The target is the tRNA threonylcarbamoyladenosine biosynthesis protein TsaE from Dadabacteria bacterium.

Target sequence: MEHGFLLEVGKPEETMLCGEIMGKLIPRGSIVGLTGDLGAGKTVFAKGLARGLGIEEEPNSPTFVIMSCYEGSVPLFHFDVYRLSGGAEFEDTGYEEFFYGDGISVVEWADKIRDVLPANAVIIDIQSPPQGAEESRTIKVTGEGQWLLSFKNTAEQALLASKR

Starting nanobody, numbered sequentially along the chain: DVQLQASGGGSVQAGGSLRLSCVASQNILNFMFMGWYRQVPGSQRERVALIAPSITMYAGSVEGRFTISRDNAKNSIYLQMNNLKPEDSAVYYCRAAALRSYWGQGTQVTVSS

All structures here, and all effects on binding, are computed rather than measured.

## Ser54Tyr/Arg95Gln/Ala97Tyr

What does Ser54Tyr/Arg95Gln/Ala97Tyr do to the starting binder? Its Ser54 hydrogen-bonds to the backbone of target Cys69, Arg95 brushes target Asp92, Thr93, Gly94, Glu96 and Glu97, and Ala97 grazes Thr93.

The predicted effect is negative, and the start remains the baseline. The model cannot place this design reliably, and no single change can be blamed.

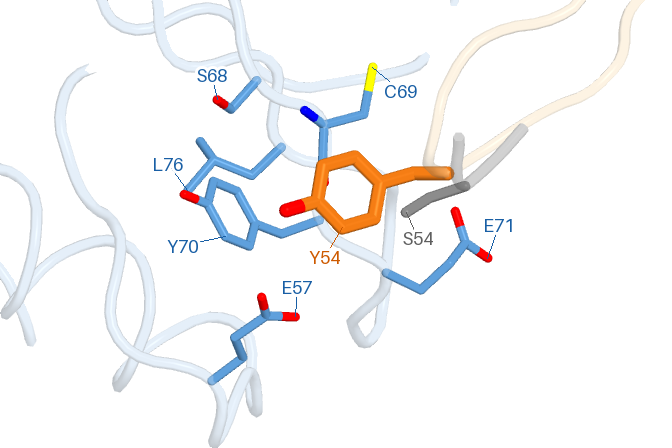
Ser54Tyr overlaid on the baseline pose near target Cys69 and Glu71, with the old side chain gray, the new one orange and target residues blue. These views use one predicted model apiece and draw its polar contacts as dashes; only those that persist from model to model count as bonds in the text.

## Ser54Leu

How does Ser54Leu fare, replacing only the CDR2 serine that bonds to target Cys69?

Computed binding is about the same, and serine stays. Leucine rests against Cys69, suggesting that the hydrogen bond is dispensable or that packing makes up for it.

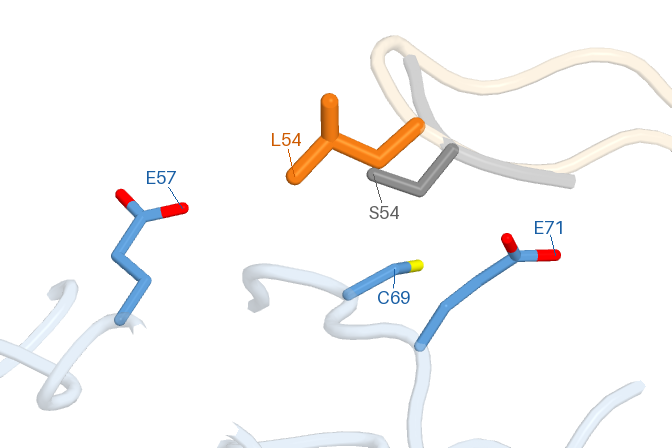
Ser54Leu beside target Glu57, Cys69 and Glu71.

## Arg95Asn

What happens when Arg95Asn shortens and neutralizes the CDR3 residue that skims the target between Asp92 and Glu97?

The design scores below the baseline and is dropped. It has no dependable pose, but this target stretch is acidic, so losing a positive charge may matter even where direct contact is light.

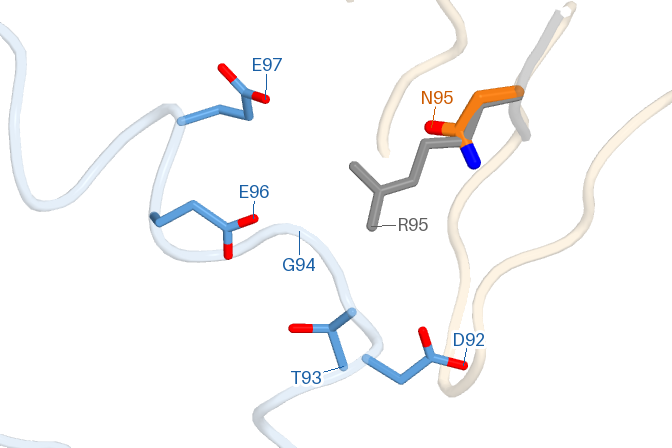
Arg95Asn overlaid on the baseline pose near target Asp92, Glu96 and Glu97.

## Leu99Arg

Binder Leu99, in CDR3, makes only glancing contact with target Phe64, Ile66, Arg83, Leu84, Glu89 and Thr93. What comes of Leu99Arg?

Predicted affinity is higher, and this becomes the baseline. Arg99 lies against target Ile66 and Leu84, hydrogen-bonds to the Arg83 backbone and forms a salt bridge with Glu89, although binder Met32 loses its packing with target Val65. A long side chain with a positive tip probably suits this mix of nonpolar and polar partners.

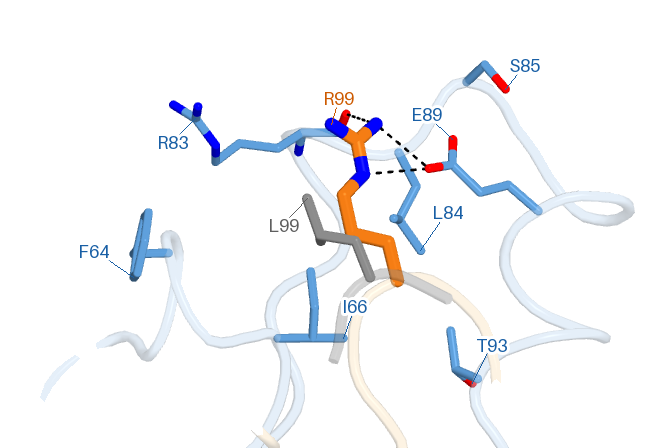
Leu99Arg among target Ile66, Arg83, Leu84 and Glu89.

## Arg100Lys

Does Arg100Lys matter, at a binder position that lightly touches target Asp92 and Thr93?

The predicted effect is neutral, so arginine is kept. Lysine makes the same faint contacts with the same charge, which probably explains the tie.

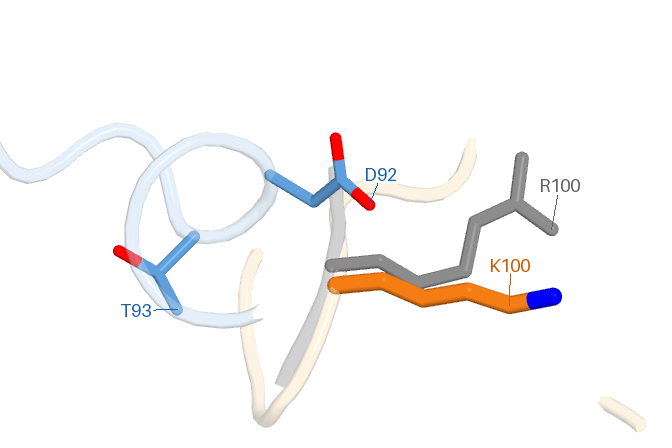
Arg100Lys beside target Asp92 and Thr93.

## Asn30Thr/Ser54Lys/Ala97Ser

What follows from Asn30Thr/Ser54Lys/Ala97Ser? In the baseline, binder Asn30 has no stable partner, Ser54 bonds to the backbone of target Cys69, and Ala97 just reaches target Thr93.

Computed binding goes up, and all three changes carry forward. Thr30 grazes target Val65, Lys54 forms a salt bridge with target Glu57 and leans on Glu71, and Ser97 hydrogen-bonds to the Thr93 backbone. Binder Met32 also gains contact with target Phe98. The new polar interactions plausibly help, but the credit cannot be divided.

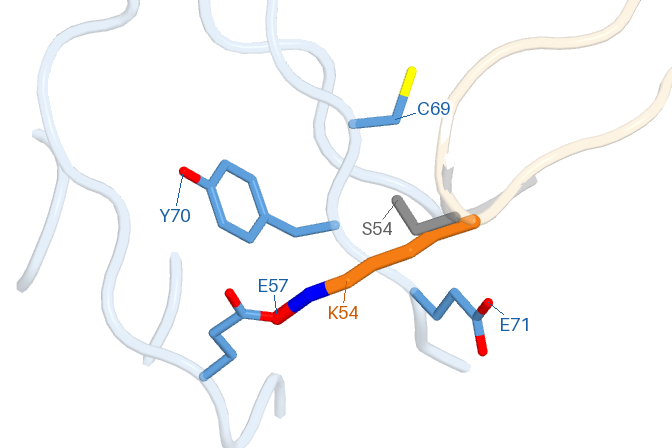
Ser54Lys beside target Glu57, Cys69 and Glu71.

## Pro53Gln

Binder Pro53, in CDR2, makes no lasting contact with the target. How does Pro53Gln compare?

By the model, this design is more likely to bind, and it becomes the baseline. Gln53 packs against target Ser68 and hydrogen-bonds to both that residue and the Cys69 backbone. Nearby, binder Ala52 meets target Phe98, while binder Ile55 trades target Phe77 for Glu71. The gain likely comes from an amide that engages this target strand as proline cannot.

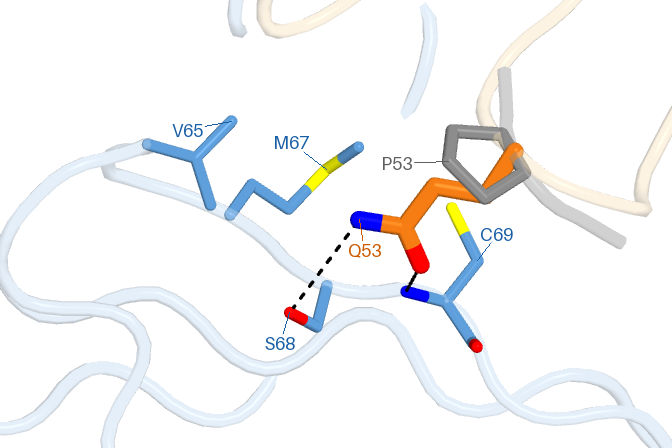
Pro53Gln beside target Met67, Ser68 and Cys69.

## Phe33Lys

What if Phe33Lys puts a charge in place of the CDR1 ring that sits against target Gly94 and Phe98?

Predicted affinity is far lower, and Phe33 stays. No trustworthy pose emerges, but a flexible, charged chain is probably a poor substitute for aromatic packing.

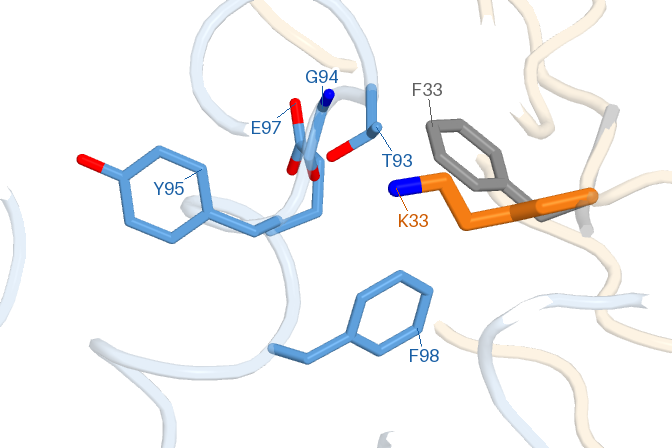
Phe33Lys overlaid on the baseline pose near target Gly94 and Phe98.

## Gln53Asn/Lys54Arg/Arg99Leu

Where does Gln53Asn/Lys54Arg/Arg99Leu lead? Binder Gln53 bonds to target Ser68 and Cys69, Lys54 now only brushes target Glu71, and Arg99 engages target Ile66, Arg83, Leu84 and Glu89.

Computed binding goes down, so none of these is kept. Asn53 holds the Cys69 bond but loses Ser68, Arg54 pairs with target Glu57 and packs against Glu71, and Leu99 retains only Ile66. Undoing the earlier gain at position 99 probably contributes, though this design does not isolate it.

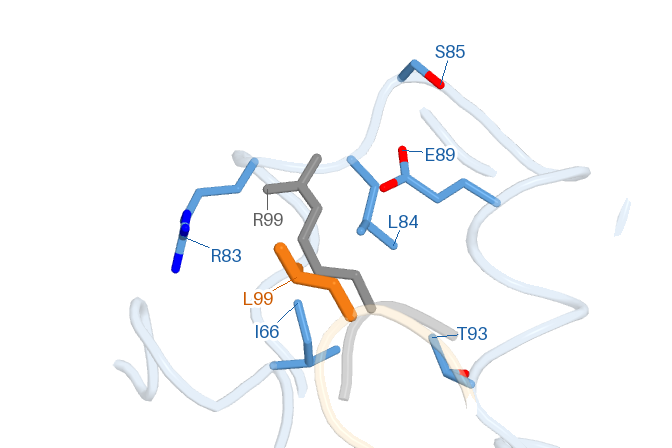
Arg99Leu among target Ile66, Arg83, Leu84 and Glu89.

## Phe33Trp

How does a larger ring, Phe33Trp, do where the binder's phenylalanine meets target Gly94 and Phe98?

It scores below the baseline and is set aside. Trp33 keeps both contacts, adds target Glu97 and hydrogen-bonds to the Thr93 backbone. However, binder Met32 loses its packing with target Phe98, as does binder Arg99 with target Leu84. The extra bulk may unsettle the fit elsewhere.

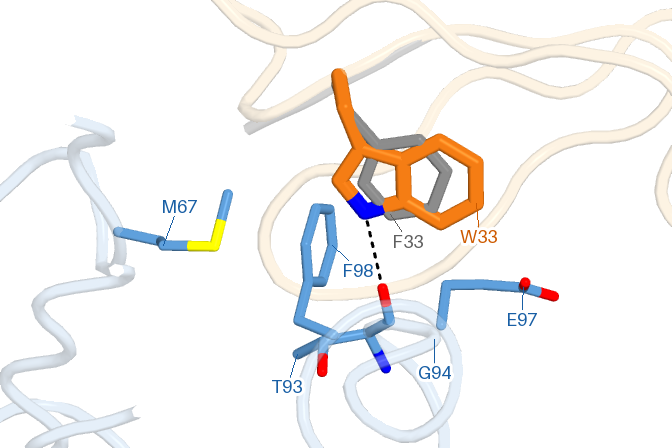
Phe33Trp beside target Thr93, Gly94, Glu97 and Phe98.

## Arg95Gly

In the current baseline, binder Arg95 forms a salt bridge with target Glu97. What does removing its side chain with Arg95Gly do?

The model finds this design less likely to bind, and arginine remains. Glycine has no stable target contact, so the missing salt bridge is a likely cause.

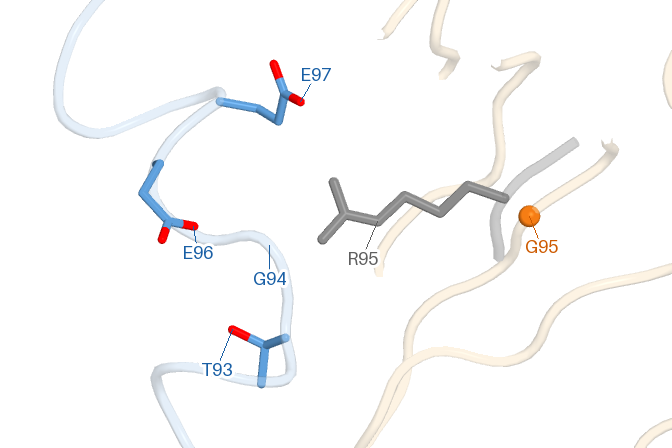
Arg95Gly near target Glu96 and Glu97.

## Arg99Lys

What is the effect of Arg99Lys? The binder's arginine packs with target Ile66 and Leu84, pairs with Glu89, and bonds to the Arg83 backbone while lying near that residue's positive charge.

Predicted affinity is essentially unchanged, and the baseline stands. Lysine keeps the backbone bond and touches Arg83, Leu84 and Glu89 without a salt bridge. Reach, charge and the backbone bond may therefore matter more than that particular ion pair.

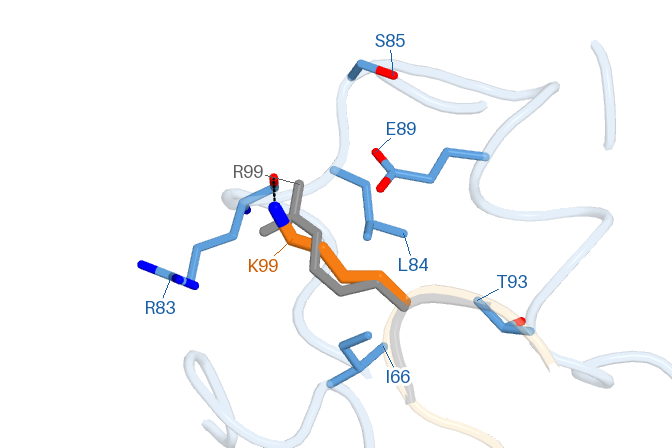
Arg99Lys among target Arg83, Leu84 and Glu89.

## Ala52Ser/Arg95Lys/Arg99Tyr

How does the binder respond to Ala52Ser/Arg95Lys/Arg99Tyr? Its Ala52 rests on target Phe98, Arg95 pairs with target Glu97, and Arg99 spans target Ile66, Arg83, Leu84 and Glu89.

The predicted effect is strongly negative, and the changes are discarded. Ser52 merely grazes target Met67 and Cys69, and Lys95 finds no steady partner. Tyr99 packs with Ile66 and Leu84 and hydrogen-bonds to Arg83, while binder Gln53 loses its Cys69 bond. With the salt bridges gone too, several losses probably add up.

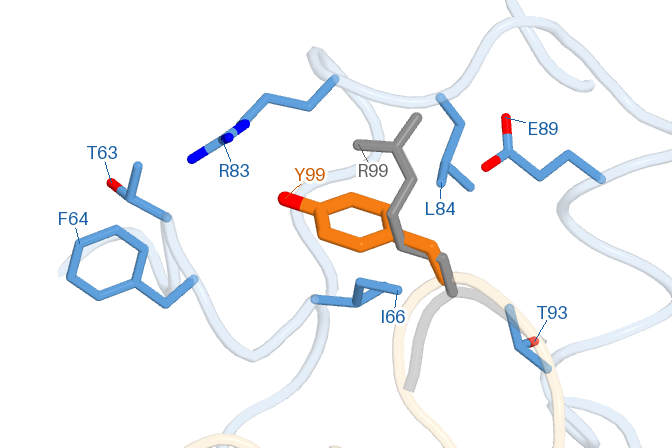
Arg99Tyr among target Ile66, Arg83, Leu84 and Glu89.

## Ser97Ile

Binder Ser97 hydrogen-bonds to the backbone of target Thr93. What happens with Ser97Ile?

Computed binding goes down sharply, so serine stays. There is no reliable pose to inspect, but isoleucine lacks the hydroxyl and its branched bulk may crowd the target backbone.

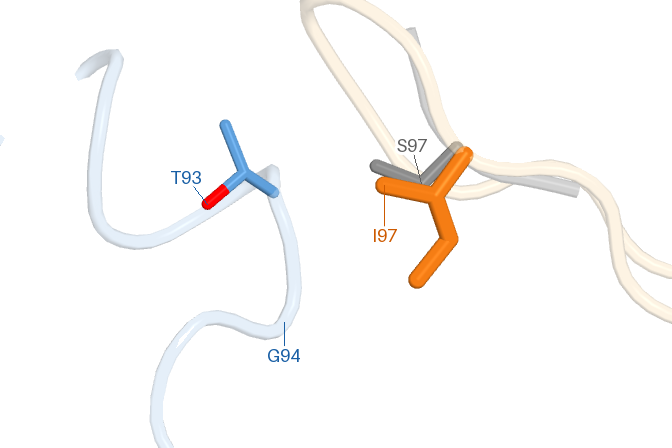
Ser97Ile overlaid on the baseline pose near target Thr93 and Gly94.

## Arg95Asp

What does Arg95Asp do by reversing the binder charge paired with target Glu97?

The design scores far below the baseline and is not adopted. The model cannot settle on a placement, but repulsion between aspartate and this acidic patch would fit the size of the drop.

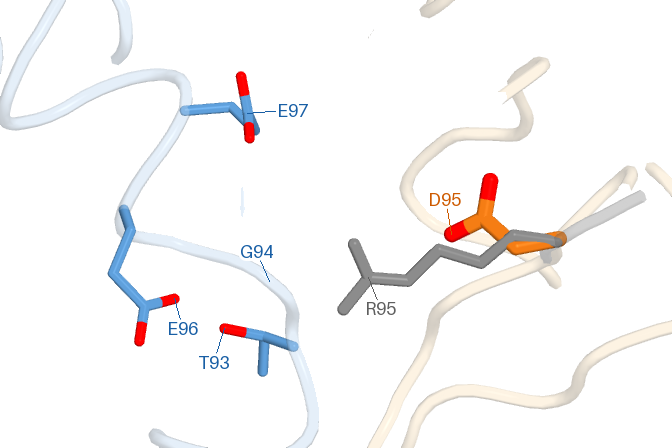
Arg95Asp overlaid on the baseline pose near target Glu96 and Glu97.

## What do the predictions favor?

The best design is Asn30Thr/Pro53Gln/Ser54Lys/Ala97Ser/Leu99Arg, which scores far above the start and has a confidently modelled interface.

Its sequence: DVQLQASGGGSVQAGGSLRLSCVASQNILTFMFMGWYRQVPGSQRERVALIAQKITMYAGSVEGRFTISRDNAKNSIYLQMNNLKPEDSAVYYCRASARRSYWGQGTQVTVSS

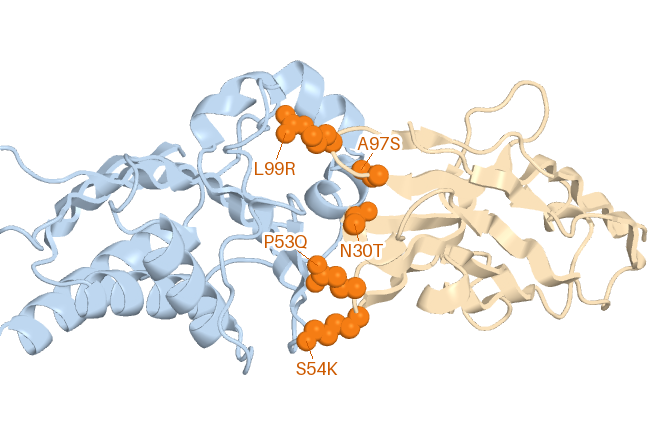
The final complex, with the target pale blue, the binder pale orange and side chains that differ from the start as orange spheres.

The predictions favor a binder that surrounds target Phe98 with nonpolar side chains, here Met32, Phe33, Leu50, Ala52 and Met57. Neighboring target Glu97 is met by a hydrogen bond from binder Tyr37 and the positive charges of Arg47 and Arg95.

In CDR2, they favor glutamine at 53 to bond with target Ser68 and Cys69, while position 54 appears more tolerant. In CDR3, they favor arginine at 95, a small residue such as serine at 97 against target Thr93, and arginine or lysine at 99 to reach the backbone of target Arg83. Binder Ser101, never varied, bonds to the backbone of target Asp92.

They disfavor neutralizing or reversing the charge at binder position 95, adding bulk at 97, returning to leucine at 99, and replacing Phe33 with either charged lysine or larger tryptophan.